# Designing a minibinder for archaeal prefoldin subunit beta

Our target was prefoldin subunit beta, from Archaea.

Target sequence: MLPNSLLKQPVGAIRISEEASAEEIQSLARELQILRSQIQTISSQNSEYGITVEALSNQDPERPVYRSLGNILLEVDDRQSLESELKDAQDALKEHLSRLVEREESIRKRYEEMVESYERA

Starting minibinder: GPELSVPFNFDPNGRIFIVTYPVPAFPNPEEVRRARERAEAALAAADDLEEIRRELQRFRRELERLAQ

Predicted structure:
């Protein structure tokens, strides 16, 4: 059925297990770094949405609002429609941010647990 | 439907200018911040809409380059 020689090499099995542990710790560390970078980027973008929505909401009706599209400036005709569009996009971004934060917390806890176990062995 | 597009808001002389950029690559935030600062400085010196349009287009091209 299965080769018994693999079951009778405990030194090889122990070394494989230690390499798998260290490899997973390194993988978790890389994922944490990527997640934290993504969280910082998404959080900055969420701030830009918030500032822009606030500015639109408070803009004097006599003062123009422009949107840059490619090589053209277009005066915004329907500010409420643009504001609603930006709020909807911001809501989607906040959901994405929330999922990234939850994943970072989960990976961080697993990383800490694995490092503690590895150091104890 | 709503494509995620990051708005960049500039307000030279009490006018609001919004540049949106699709977020397919999540540019390096530090480089984006520097590009924004350069654009704000150039816009502070701009007085007509043509110059403003050119500077905003330059900023959008910089974002496109940074997204590579």

All structures and binding outcomes here were predicted by computer, and none was measured.

## 1. Ile16Tyr/Arg53Tyr

We begin with a pair of mutations. The binder's Ile16 lay against target Ala55, Gln59 and Val65, its backbone paired with Pro64 and Tyr66. Binder Arg53, in the second helix, hydrogen-bonded to the target's Asn71 backbone and touched Leu73.

This candidate ranked far lower than the start. It had no reliable binding pose, so crowding by either ring was only a guess.

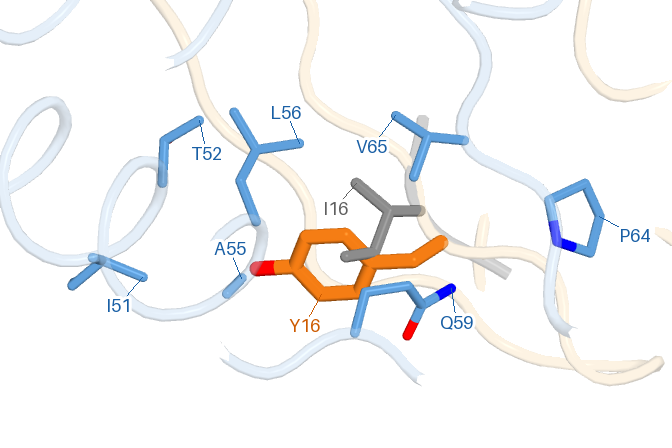
Ile16Tyr laid onto the earlier pose, with the old side chain gray, the new one orange, and target residues including Ala55, Gln59 and Val65 blue. Only one of the repeated predictions is pictured each time, with dashes for its possible hydrogen bonds; the discussion ignores those that don't recur across predictions.

## 2. Val6Ala

In the binder's first strand, Val6 rested on target Gln45 and Glu48. With alanine there, the design was predicted to bind more weakly. Its placement was uncertain, but a lone methyl group probably covered too little of the target helix.

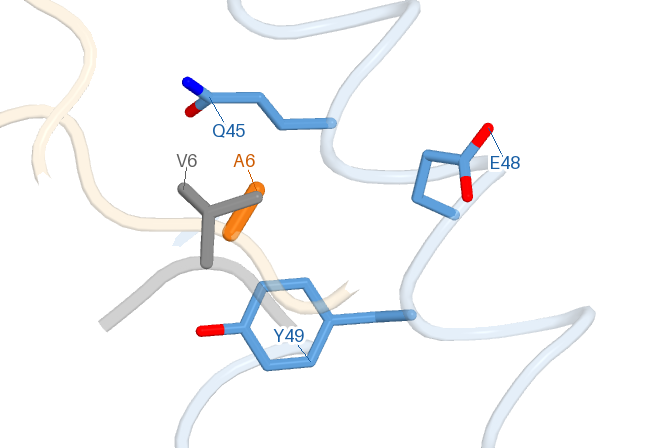
Val6Ala beside target Gln45, Glu48 and Tyr49.

## 3. Ile16Phe/Arg36Leu

Here binder Ile16, next to target Ala55, Gln59 and Val65, changed along with Arg36, which formed a salt bridge from the first helix to target Glu48. Predicted binding was much worse, and no trustworthy complex emerged. The bulky ring, the lost charge or both could have been responsible.

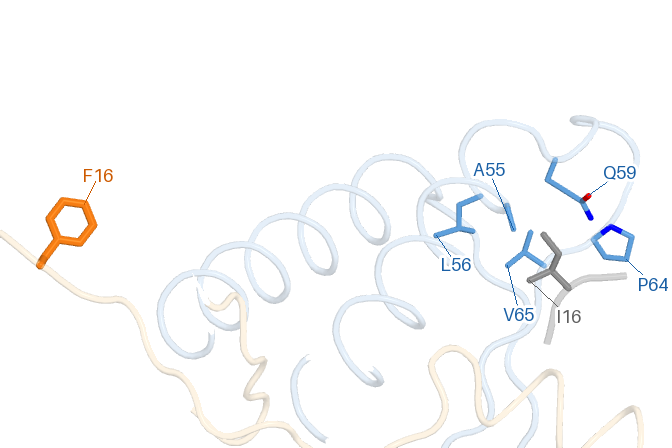
Ile16Phe laid onto the earlier pose, near target Ala55, Gln59 and Val65.

## 4. Leu4Ile

Leu4, in a binder loop, only grazed target Leu93. Its isomer ranked about the same and was not kept. Isoleucine brushed target Tyr49 instead, which suggested that one marginal contact had replaced another.

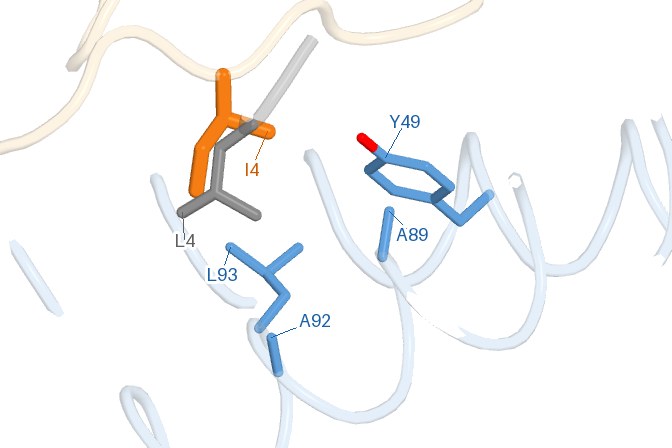
Leu4Ile with target Tyr49, Ala89, Ala92 and Leu93.

## 5. Phe26Met

Another binder loop residue, Phe26, made glancing contact with target Thr41 and Gln45. The methionine candidate was predicted to bind more tightly and became the best design so far.

Met26 itself hardly reached Gln45, but binder Pro29 gained contact with target Ser44. Perhaps the flexible side chain let the neighboring helix settle.

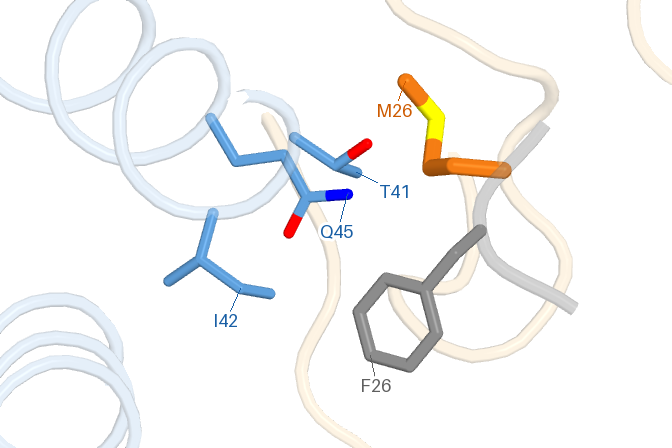
Phe26Met near target Thr41, Ile42 and Gln45.

## 6. Ile18Val/Met26Phe

Binder Ile18, in the second strand, now touched target Thr52 and Leu56 and paired its backbone with Tyr66 and Ser68. It was shortened, while Met26, skimming target Gln45, reverted to phenylalanine.

The pair ranked far lower. Val18 kept the backbone bonds but lost the side-chain packing, and Phe26 only grazed Thr41. The reversion undid an earlier gain, and valine's shorter reach probably added to the cost.

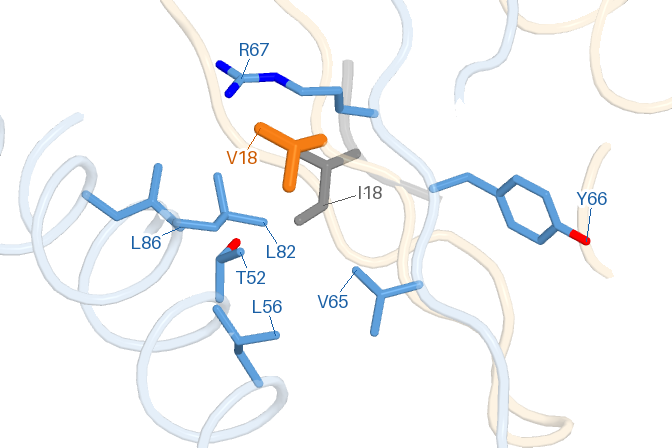
Ile18Val among target Thr52, Leu56 and Tyr66.

## 7. Leu49Tyr/Arg53Gly

On the binder's second helix, Leu49 leaned on target Tyr66, while Arg53 engaged Asn71 and Leu73. Replacing both left predicted binding essentially unchanged, and neither mutation was carried forward.

Tyr49 of the binder hydrogen-bonded to Tyr66 and reached Leu73, and binder Gln57 met target Gly70. These gains may have offset glycine's faint contact.

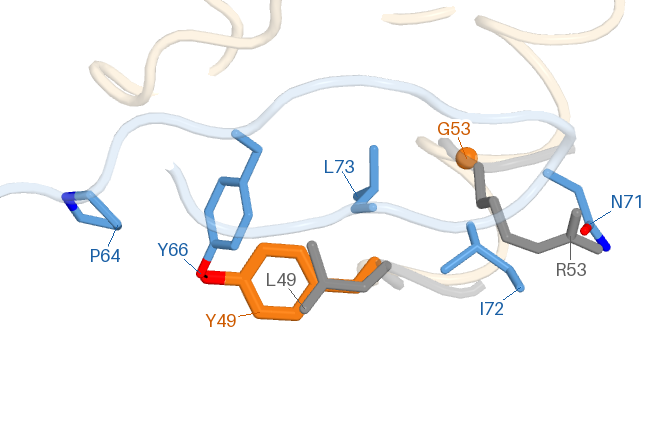
Leu49Tyr/Arg53Gly facing target Tyr66, Asn71 and Leu73.

## 8. Pro7Tyr

Back in the first strand, binder Pro7 nestled among target Tyr49, Thr52 and Leu86. Tyrosine there was predicted to bind far more weakly.

It made a hydrogen bond to target Glu85, yet lost Thr52, and binder Leu4, Val6 and Ile18 each gave up packing. The large ring probably disturbed the fit around it, at a cost the new bond could not repay.

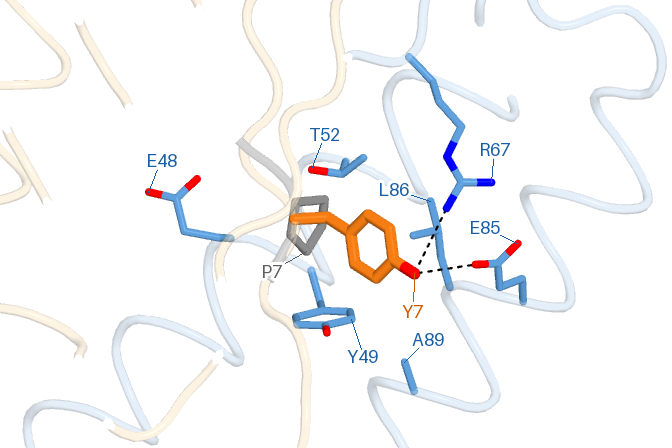
Pro7Tyr with target Tyr49, Thr52, Glu85 and Leu86.

## 9. Arg15Leu

Just before the binder's second strand, Arg15 lay on target Pro64. The leucine candidate ranked much lower and could not be placed with confidence. This loop may have preferred a long polar side chain, though the contacts did not explain so large a drop.

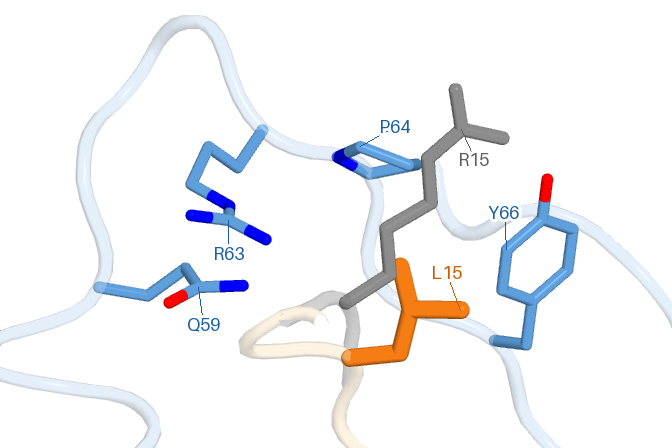
Arg15Leu near target Arg63, Pro64 and Tyr66.

## 10. Asn13Asp/Pro29Glu

Binder Asn13, in a loop, scarcely met target Arg63, whereas Pro29, in the first helix, sat against Gln40, Thr41 and Ser44. With both made acidic, the design was predicted to bind far worse.

No dependable pose was found. Losing proline's compact, rigid ring was a plausible cause, but that mutation was never tested alone.

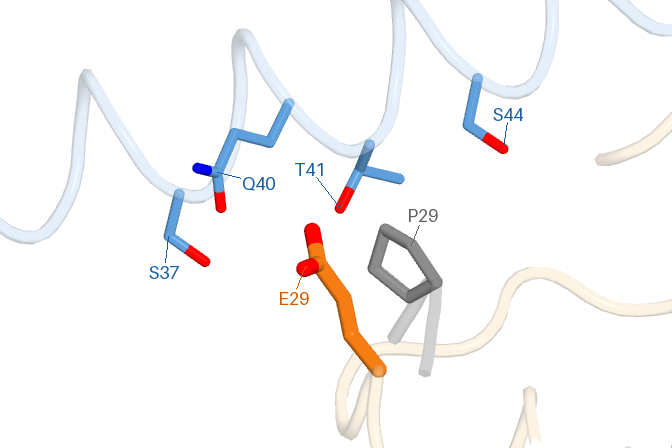
Pro29Glu laid onto the earlier pose, beside target Gln40, Thr41 and Ser44.

## 11. Ile18Gly

This mutation removed the whole side chain that binder Ile18 placed against target Thr52 and Leu56. The candidate ranked far below the best design so far, with its position on the target unresolved. Glycine presumably sacrificed hydrophobic packing and loosened the strand that paired with the target.

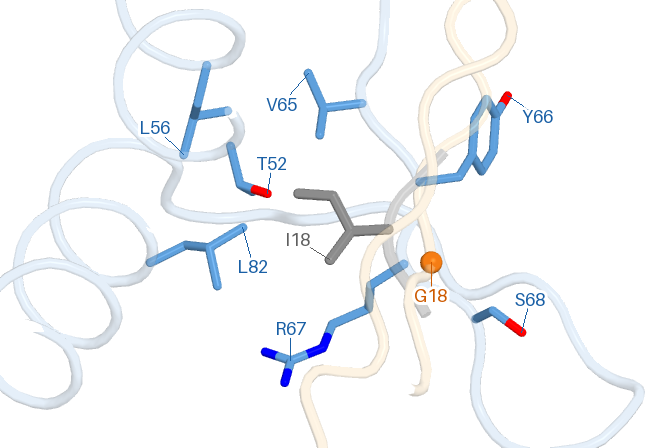
Ile18Gly with target Thr52, Leu56, Tyr66 and Ser68.

## 12. Asn9Leu

Asn9, in the binder's first strand, touched target Thr52. Leucine was predicted to bind better, and it joined Met26 in the best design so far.

Leu9 kept Thr52 and extended over Ile51 and Ala55. That largely nonpolar patch of target helix likely suited a hydrocarbon better than an amide, which is costly to take out of water.

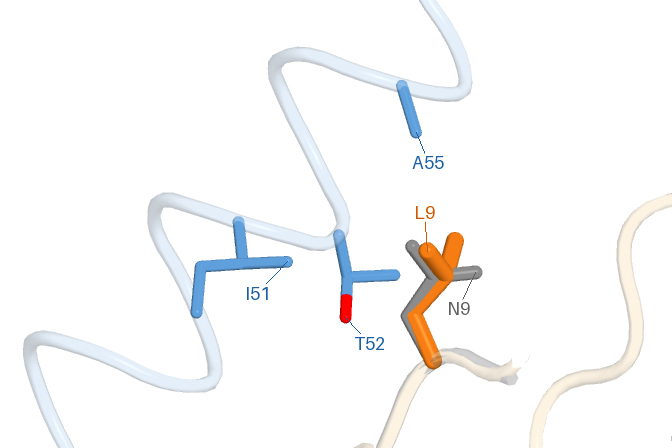
Asn9Leu against target Ile51, Thr52 and Ala55.

## 13. Gln57Ser

From the second helix, binder Gln57 rested against target Asn71. Serine made little difference to the ranking, so glutamine stayed.

Ser57 hydrogen-bonded to Asn71 and the backbone of target Gly70, while binder Arg15 lost Pro64. The new bonds may have done little more than replace bonds to water.

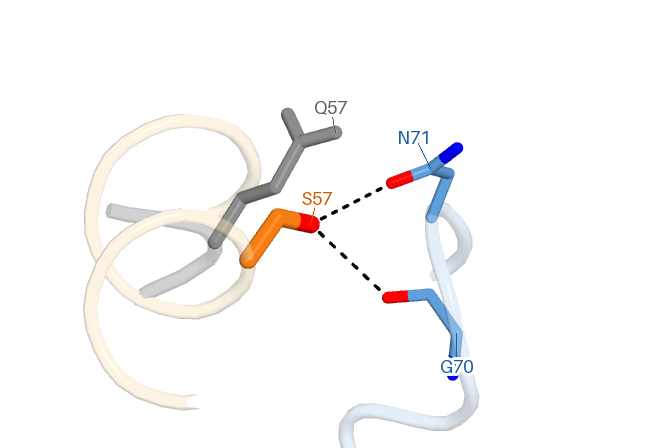
Gln57Ser beside target Gly70 and Asn71.

## 14. Met26Glu

What about a charge at binder Met26, which lightly touched target Gln45? Predicted binding became much weaker.

Glu26 only brushed target Thr41, and binder Pro29 lost Gln40 and Ser44, although Val19 gained target Ser68. Once again, position 26 seemed to act through the seating of its neighbors.

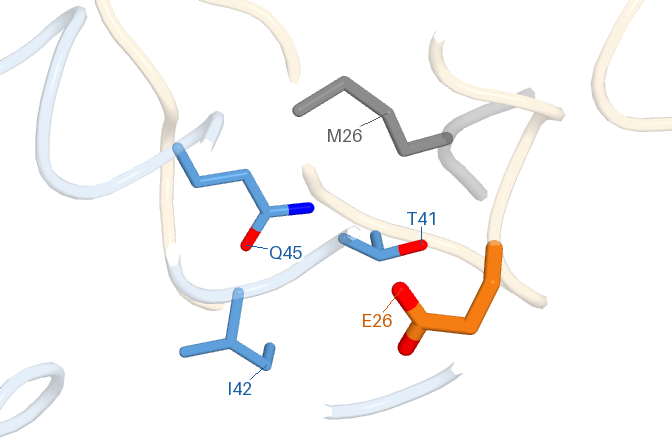
Met26Glu with the old binder laid onto the new pose, near target Thr41, Ile42 and Gln45.

## 15. Gly14Ser/Arg60Phe

The backbone of binder loop residue Gly14 hydrogen-bonded to target Arg63, and Arg60, in the second helix, bonded to the target's Ser68 backbone. This double mutation ranked far lower.

Ser14 touched Arg63 and bonded through its backbone to Gln59, while Phe60 merely skimmed Ser68 and Gly70. Binder Leu9, Pro29 and Leu56 also lost contacts, suggesting a broader shift that either mutation could have caused.

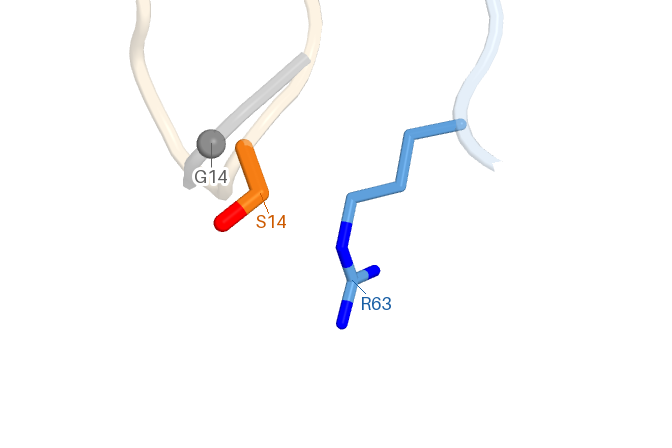
Gly14Ser next to target Arg63.

## 16. Val6Ile/Ile18Ala

Binder Val6, on target Gln45 and Glu48, grew larger, while Ile18, on Thr52 and Leu56, shrank. The result was predicted to bind much more weakly and gave no convincing pose. The earlier truncations cast suspicion on Ala18, although Ile6 could have contributed.

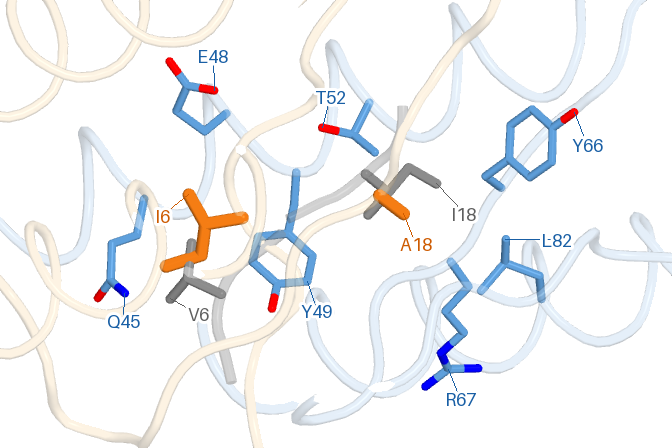
Val6Ile/Ile18Ala with target Gln45, Glu48, Thr52 and Tyr66.

## 17. Pro7Val/Asn13Asp

Binder Pro7 sat among target Tyr49, Thr52 and Leu86, and Asn13 just reached Arg63. With both replaced, the candidate ranked higher, and both mutations were kept.

Val7 packed against target Glu48, Tyr49 and Thr52, and its backbone hydrogen-bonded to Gln45. Asp13 had no lasting target contact. Binder Leu9 gained a backbone bond to Glu48 and Leu4 met Ala92 and His96, while Val6, Phe8 and Ile18 shed some packing.

Valine favors strands and has the backbone NH that proline lacks, so it may have helped the strand resettle. Its share of the gain was not isolated, however.

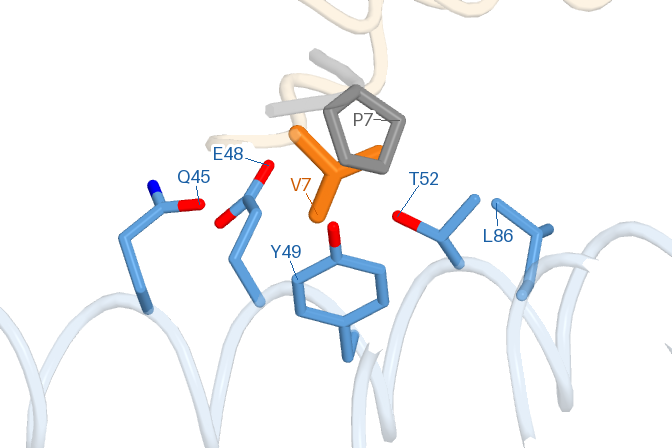
Pro7Val among target Gln45, Glu48, Tyr49 and Thr52.

## The overall best design

The best design carried Pro7Val/Asn9Leu/Asn13Asp/Phe26Met. It ranked far higher than the start, and its interface was predicted with confidence.

Final sequence: GPELSVVFLFDPDGRIFIVTYPVPAMPNPEEVRRARERAEAALAAADDLEEIRRELQRFRRELERLAQ

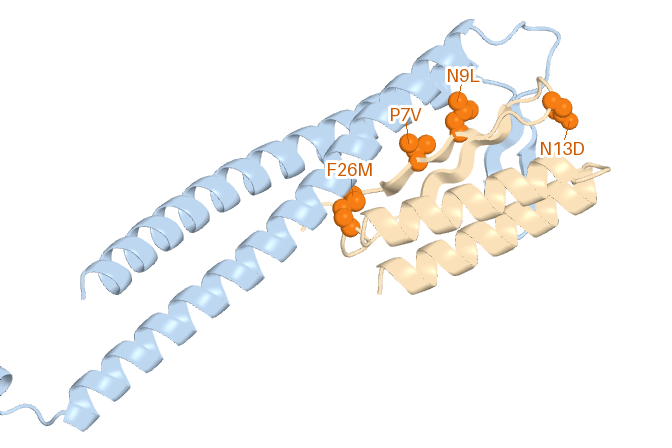
The final complex, with the target pale blue, the binder pale orange and side chains that differ from the start as orange spheres.

## What this target wanted from a binder

So what did the predictions favor? First, they favored a binder strand paired with the target backbone at Pro64, Tyr66 and Ser68, with isoleucine at binder positions 16 and 18 and Phe17 lying on target Tyr66 and Leu73. Every candidate that shortened Ile18 or put a ring at 16 ranked far lower, though only Ile18Gly was tested alone.

Second, they favored modest aliphatic side chains at binder positions 6, 7 and 9, along the target helix from Gln45 to Ala55. Leucine outranked asparagine at 9, whereas alanine at 6 and tyrosine at 7 were changes to avoid.

Third, they preferred flexible, uncharged methionine to phenylalanine or glutamate at binder position 26, where it ultimately touched target Thr41 and Ile42. They also supported keeping binder Arg15 and, less directly, Gly14, Pro29, Arg36 and Arg60. Binder positions 49, 53 and 57 tolerated some change, but new side-chain hydrogen bonds there brought no net gain in predicted binding.